The starting design was a nanobody modelled against ADP-dependent glucokinase-like from Gnathostomata, possibly a single domain of that protein. Every structure and binding effect described here was predicted by computation, and none was measured.

Target sequence: VNACVDVVLSGVKLLEALGLEPGDGKNHAVLSSRQDLQEAFAHFMGKGAAAERFFSDAEAFRHIARTAAEFPGAQLYVGGNAALIGQKLAANPELKILLCGPVGPKLHELLDDNVVVPPESMQERDEFHLILEYQAGEEWGPVRAPNANRFIFSHDLSNGALNTLEVFVSSLDEFQPDLVVLSGLHMMEGQSKEMRQRRLME

Starting nanobody, numbered sequentially rather than by an antibody scheme: QVQLVESGGGLVQAGGSLRLSCAASGSTLSTYSVGWYRQAPGKERELVAAIFSDSDITYYADSVKGRFTISRDNAKNTVYLQMNSLKPEDTAVYYCAARSSLSVKTYWGQGTQVTVSS

Predicted starting complex, target first:
């Protein structure tokens, strides 16, 4: 993941706000619905085990992410390897940082002023990673967490898009970087073999 | 850019009711989520109720479910917390907080004291 907004909040509170009731847990390799999310969260919360899952229904994910990002008390952070590296380097005011990953309005607000984002990398919507926390001993219906942990889910199609690499390449002449950091190439494994080969040659 | 002013707090006997208001200026609340928090002395601030920009979505803490109701009046640019069947443990300073769907910032009011006598 090149760039996103990490949204950190209580899993139980979010799921209750979404109208989901506690019940039996079930492990899902991919989440395709709110019910899958409820079942997977309950499963891992009951084990106190960390988990990360892909949420495949883009429309459902957007509704969940909007509710999460608006949730009072939710903490929003810079996320994604490239954005985090850029943000950390921005602490040195003598560096100019160019971030070519997808940057929506919330992420742009979170980034340091030293981090320059090409106009072509700006997006109308943010990419979100939703990080659902629970505390040791927390209960949700029949489920009791043996220890604190977190359940993470996302829908990261934009970070794997060919456009990010193309913007990066086209920016090199104007920016003239002294150092180049490439992140997110492993995310191409979820794309077709033909798309992966094209991105690597560009 | 939004300023929030709480009102409606005061002293009330157990079993009574109060309605808190969170009036906004500088921006319309229709695209904000609004939460009511409370903080008793020596305790952590806790979220008791929230209404989201999609007004069909609300949240209530277990301790207030069935007793408190959050609502929004867009014409008055105000969010209300109706508090019924009040208990001494509801005594706290109540704060409203708003978060826009377009920003990462949270705006806070100054708080209003609610005291429930037994």
């Amino acid at each position: 993941v090149n760039a996103c907004v990490d949204v950190v909040l209580s899993g139980v509170k979010l799921l209750e706000a979404l109208g989901l009731e506690p019940g039996d847990g079930k492990n899902h390799a991919v989440l395709s619905s709110r019910q899958d999310l409820q079942e997977a969260f309950a499963h891992f919360m009951g084990k106190g085990a960390a988990a990360e899952r892909f949420f495949s229904d883009a429309e459902a994910f957007r509704h969940i992410a909007r509710t999460a990002a608006e949730f009072p008390g939710a903490q929003l952070y810079v996320g994604g390897n490239a954005a985090l590296i850029g943000q950390k380097l921005a602490a040195n005011p003598e560096l100019k940082i160019l971030l070519c990953g997808p940057v929506g309005p919330k992420l742009h607000e979170l980034l340091d002023d030293n981090v320059v984002v090409p106009p072509e990398s700006m997006q109308e919507r943010d990419e979100f990673h939703l990080i659902l926390e629970y505390q040791a001993g927390e209960e949700w219906g029949p489920v009791r967490a043996p220890n604190a942990n977190r359940f993470i889910f996302s829908h990261d199609l934009s970070n794997g898009a060919l456009n990010t690499l193309e913007v990066f390449v086209s920016s090199l002449d104007e920016f003239q970087p002294d150092l180049v950091v490439l992140s997110g190439l492993h995310m191409m494994e979820g794309q077709s073999k033909e798309m992966r080969q094209r991105r690597l040659m560009e | 850019q939004v300023q929030l002013v709480e009102s409606g707090g005061g002293l009330v006997q157990a079993g009574g009711s109060l309605r808190l208001s969170c009036a906004a200026s500088g921006s319309t609340l229709s695209t904000y989520s609004v939460g009511w928090y409370r903080q008793a002395p020596g305790k952590e601030r806790e979220l008791v109720a929230a209404i989201f920009s999609d007004s069909d979505i609300t949240y209530y803490a277990d301790s207030v479910k069935g007793r408190f109701t959050i609502s929004r009046d867009n014409a008055k640019n105000t969010v209300y917390l109706q508090m019924n069947s009040l208990k001494p443990e509801d005594t706290a300073v109540y704060y409203c907080a708003a978060r826009s769907s377009l920003s990462v910032k949270t705006y806070w009011g100054q708080g209003t004291q609610v005291t429930v006598s037994s």

The nanobody sat over the end of a target helix and the following loop, from T67 to A74. Its S33, S53 and R99 gathered around target E70, while Y37, L47, A50, F52 and Y59 lay against target F71 and P72. On one flank, CDR3 reached target L76, K106, E109 and L110. On the other, binder K65 formed a salt bridge with target E16.

The first variant combined S33Y in CDR1 with S53R in CDR2, replacing two serines that hydrogen-bonded to target E70. Our model suggested that the pair severely hindered recognition of the target. No reliable pose emerged, perhaps because the space around E70 could not take two long side chains.

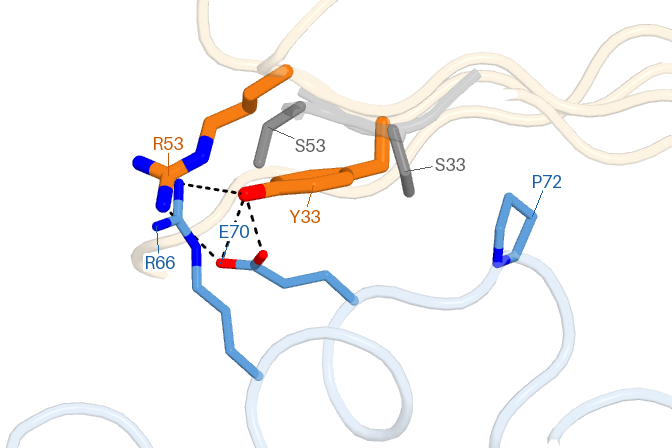
S33Y and S53R near target R66, E70 and P72, with old side chains in gray, new ones in orange and target residues in blue. In every panel, a dashed line is a polar contact in that particular model; the text follows the consensus of the predictions, so the two can differ.

S53N was paired with V104I in CDR3. S53 had bonded to target E70, and V104 had nestled among target L76, K106, E109 and L110. Engineered into the parent, these substitutions greatly loosened predicted binding. The complex could not be modelled with confidence, so either modest enlargement could have been responsible.

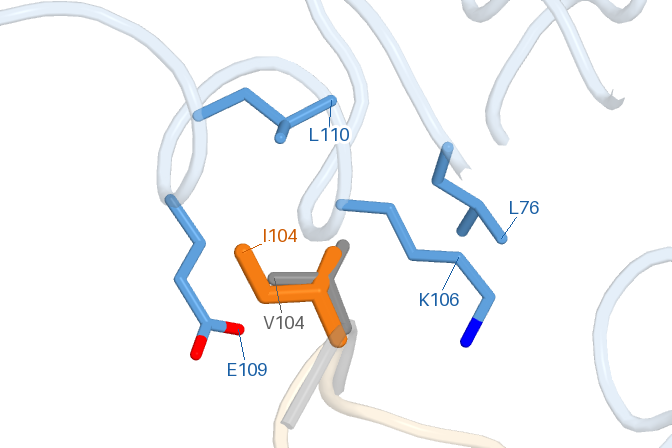
V104I beside target L76, K106, E109 and L110.

R99K and S100N altered neighbours in CDR3. R99 had hydrogen-bonded to the backbone of target A69, F71 and A74, while S100 only grazed target K106. The computed outcome against the parent was negative for binding. The backbone of N100 gained a bond to K106, but K99 lost the bond to F71, and binder L47 and S101 lost some packing. Lysine kept the charge but probably could not match the spread of donors on arginine's guanidinium group.

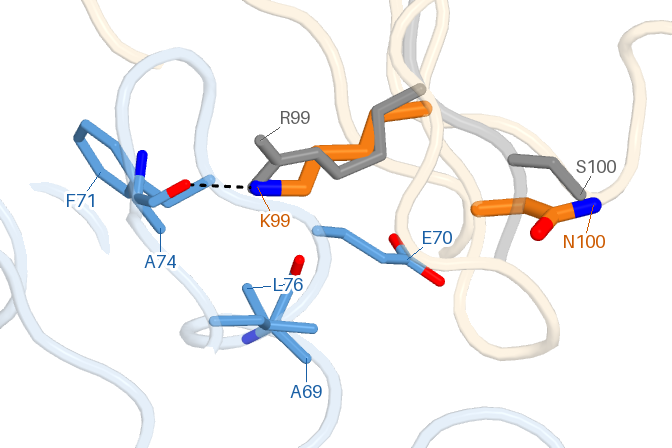
R99K and S100N with target A69, E70, F71, A74 and L76.

R99Y came with S101N. R99 had gripped the target loop's backbone, and S101 had rested on target E70 with a backbone bond to target K106. The model suggested that recognition suffered badly, and it settled on no pose. Tyrosine was plausibly a poor partner for a cluster of backbone carbonyls, though N101 may have contributed.

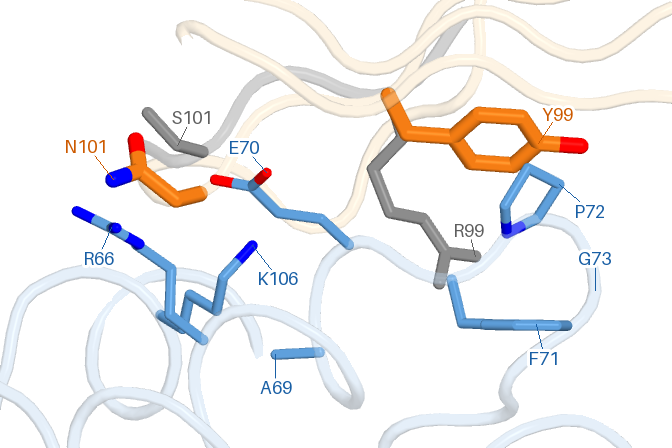
R99Y and S101N with target R66, A69, E70, F71, P72, G73 and K106.

G35D changed a CDR1 glycine that brushed target P72, and S103L changed a CDR3 serine that hydrogen-bonded to target E109. Together they weakened predicted binding sharply, leaving no dependable pose. A carboxylate beside the nonpolar proline and the loss of the serine hydroxyl were both possible causes.

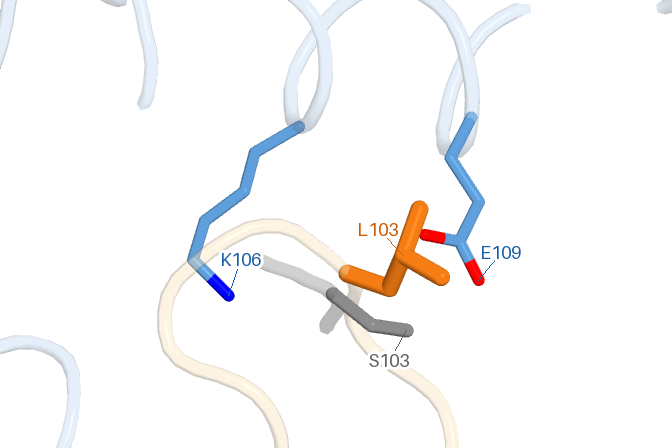
S103L beside target K106 and E109.

T58W, at a CDR2 position in marginal contact with target A17, was combined with R99F at the arginine holding the target loop. Compared with the parent, the computed result was strongly negative, with no credible placement of the nanobody. Phenylalanine offered the loop no hydrogen-bond donors, a likely cost, but the effect of W58 could not be separated.

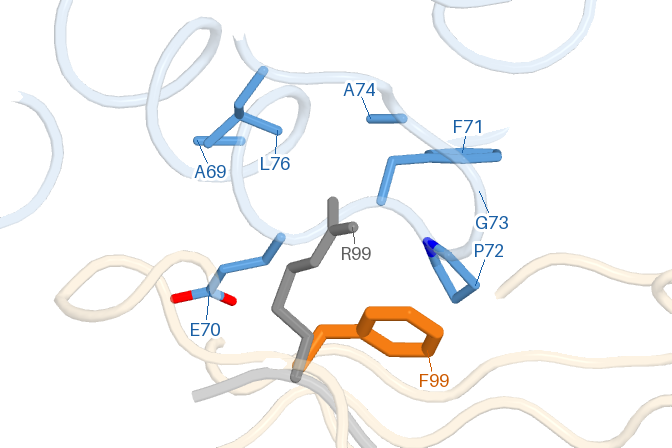
R99F with target A69, E70, F71, P72, G73, A74 and L76.

L102W and V104K both fell in CDR3. L102 had skimmed target K106 and E109, whereas V104 packed against those residues and target L76 and L110. Our model suggested a major loss of recognition and gave no trustworthy pose. A charged lysine may have been ill suited to the patch between the two leucines, although the tryptophan's bulk could also have mattered.

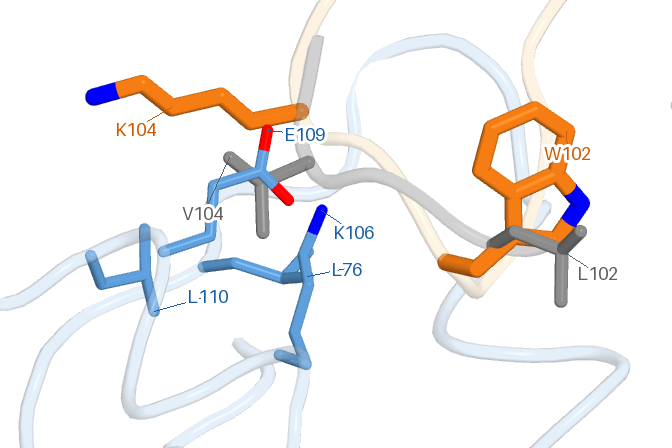
V104K and L102W with target L76, K106, E109 and L110.

S53H replaced the serine bonded to target E70, and K105R replaced a CDR3 lysine at the edge of target E109. Introduced into the parent, they loosened predicted binding. R105 made a salt bridge with E109, and H53 kept a bond to E70. However, the backbone bond from position 53 disappeared, as did the bond from binder S33 to the E70 backbone and some nearby packing. The imidazole may have disturbed more than the salt bridge repaid.

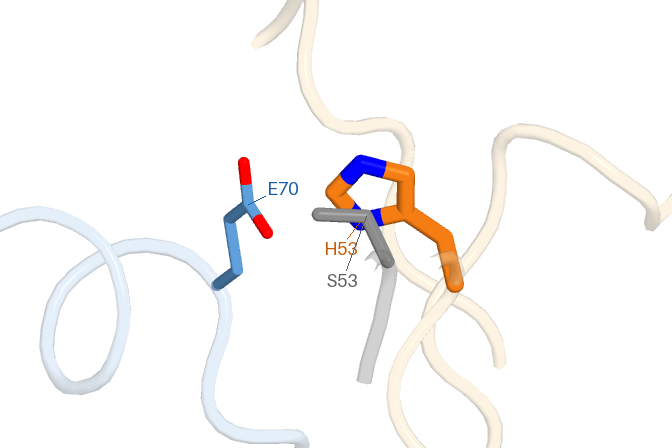
S53H beside target E70.

S53T changed the same E70-bonded serine, alongside T106L at a CDR3 position with no persistent target contact. The computed outcome was positive for binding, and this variant became the parent. T53 retained the bonds to target E70, added packing against it and, in this model, also bonded to target R66. L106 settled on target P72, while binder L47 lost that contact. Threonine preserved the hydroxyl and leucine supplied a nonpolar partner for proline, so either or both could have helped.

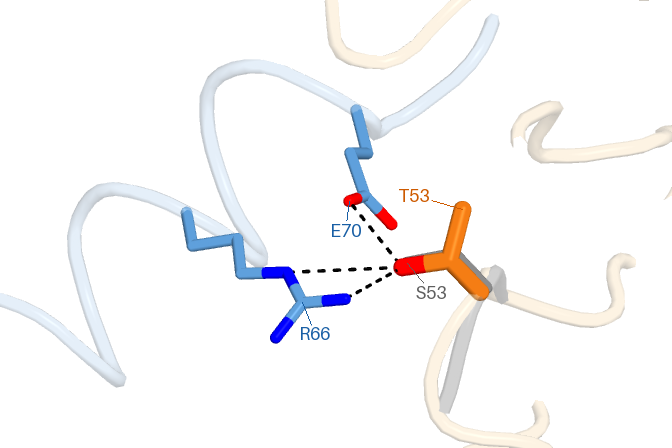
S53T with target R66 and E70.

I57A shortened a CDR2 residue that lay on target A17, and L102Y replaced the leucine skimming target K106 and E109. The model suggested that the pair enhanced recognition, and both were carried forward. A57 now scarcely reached A17, and Y102 remained as peripheral as the leucine had been. The contacts did not explain the gain.

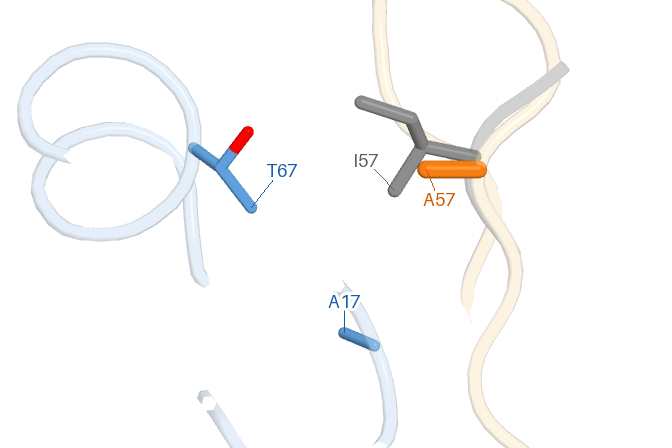
I57A near target A17 and T67.

S103K and L106I replaced the serine bonded to target E109 and the leucine resting on target P72. Built into the new parent, they weakened predicted binding. K103 leaned on E109 without a salt bridge or the former hydrogen bond. Its backbone bonded to target K106, but that of binder S101 no longer did, and I106 hardly reached P72. The loss of the hydroxyl and the isoleucine's different branching may each have cost something.

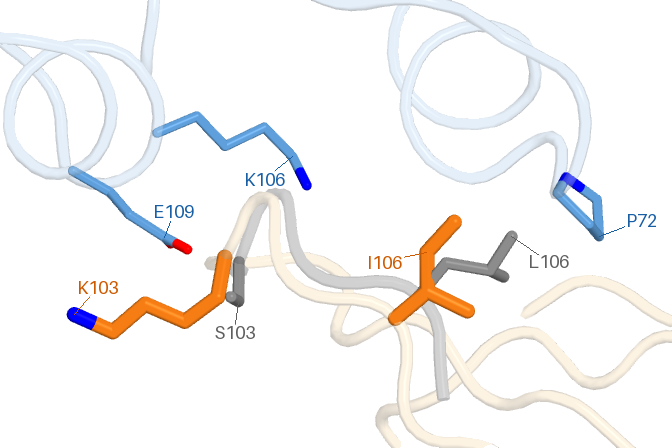
S103K and L106I with target P72, K106 and E109.

T53S restored the original serine and was combined with R99N. Both parent residues had packed on target E70, with T53 also bonding to it and R99 to the backbone of target F71 and A74. The computed effect on binding was strongly negative. N99 bonded only to the E70 backbone, apparently too short to span the loop. S53 bonded to target R66 and E70 but lacked the threonine's packing and backbone bond, and binder L106 left target P72.

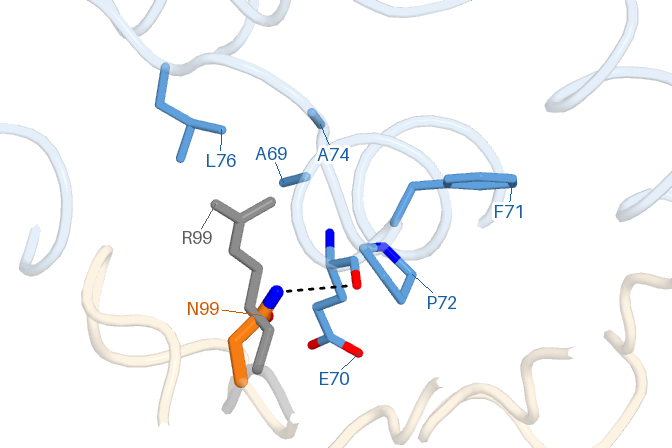
R99N with target A69, E70, F71, P72, A74 and L76.

R99E reversed the charge of the loop-binding arginine, while Y102Q replaced the tyrosine at the fringe of target K106 and E109. Our model suggested that recognition was greatly impaired. E99 formed a salt bridge with K106 but abandoned the loop backbone, Q102 made only glancing contacts, and binder L106 again lost target P72. Glutamate cannot donate hydrogen bonds to carbonyls, and the new ion pair seemed a poor exchange.

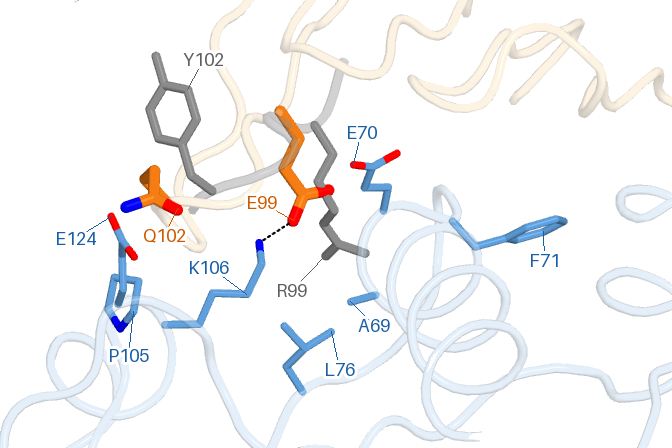
R99E and Y102Q with target A69, E70, F71, L76, P105, K106 and E124.

F52T was paired with S100M. The CDR2 phenylalanine had packed on target A17, T67, E70 and F71, whereas S100 had no lasting contact in this parent. Engineered together, the substitutions drastically loosened predicted binding, and no convincing pose remained. Removing the ring probably left a gap in the interface, though M100 was not tested alone.

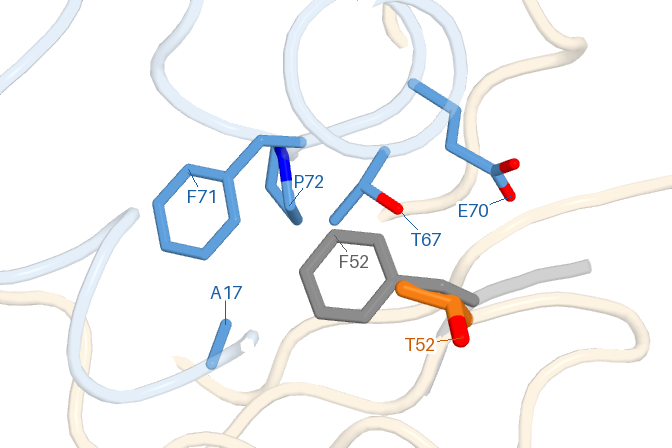
F52T with target A17, T67, E70, F71 and P72.

F52W enlarged that same ring, together with T53S at the threonine bonded to and packed on target E70. The computed outcome against the parent was strongly negative. W52 kept target A17, T67 and F71 and bonded to the T67 backbone, but neither it nor S53 packed on E70. Binder S33 lost its bond to the E70 backbone, and the salt bridge from binder K65 to target E16 broke. The larger indole may have shifted the nanobody, with the reversion at 53 perhaps adding to the loss.

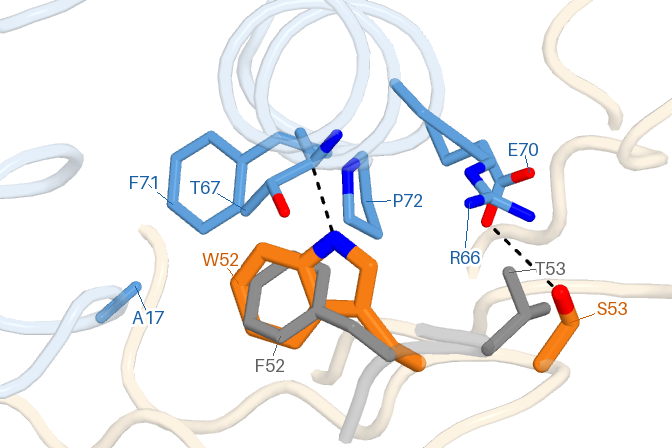
F52W and T53S with target A17, R66, T67, E70, F71 and P72.

S55P and T58F both lay in CDR2, where S55 had no regular target contact and T58 lightly touched target E16 and A17. The model suggested that they enhanced recognition, and both were kept. P55 stayed off the target, while F58 formed a backbone-to-backbone hydrogen bond with A17. Since neither new side chain made a clear contact, the gain may have come from a better-set CDR2 conformation.

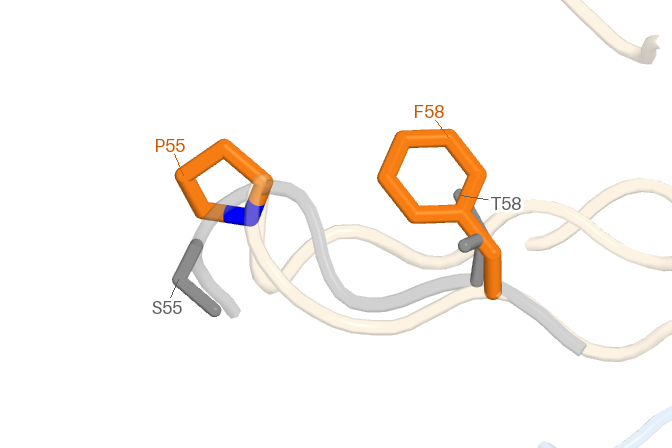
T58F and S55P, with no target residue near enough to be drawn.

That variant was the best overall. It carried S53T, S55P, I57A, T58F, L102Y and T106L, had a confidently modelled interface, and was predicted to bind far better than the starting design.

Final nanobody: QVQLVESGGGLVQAGGSLRLSCAASGSTLSTYSVGWYRQAPGKERELVAAIFTDPDAFYYADSVKGRFTISRDNAKNTVYLQMNSLKPEDTAVYYCAARSSYSVKLYWGQGTQVTVSS

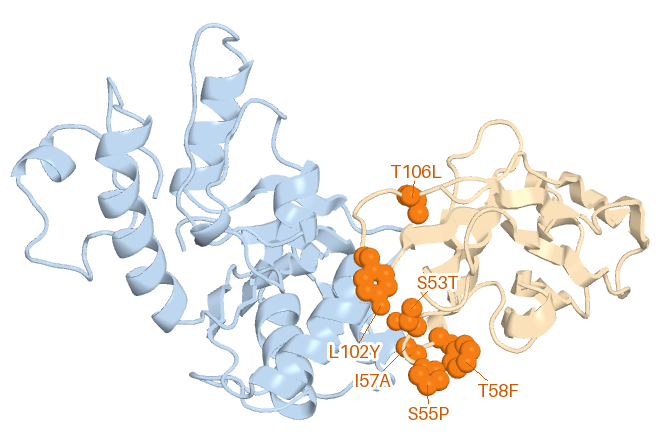
The final complex, with the target in pale blue, the nanobody in pale orange and the side chains that differ from the start as orange spheres.

The predictions favored a binder built around the target's E70 to A74 segment, though substitutions always came in pairs and single-position preferences remain inferences. Binder position 99 wanted arginine to reach the loop backbone, and every variant replacing it fared worse. Target E70 was best served by small hydroxyl residues at binder positions 33, 53 and 101. Phenylalanine at 52 suited the surface around target A17, T67 and F71, while binder Y37, A50 and L106 covered target P72. On the flanks, the models favored keeping S103 and a compact V104 by target E109 and L110, K65 opposite target E16, and the backbone bond from position 58 to target A17.

The predictions argued against bulky residues around target E70, resizing binder F52 or V104, and giving up backbone hydrogen bonds for a new salt bridge. They left more freedom at the rim, where binder positions 55, 57, 58 and 102 accepted quite different side chains.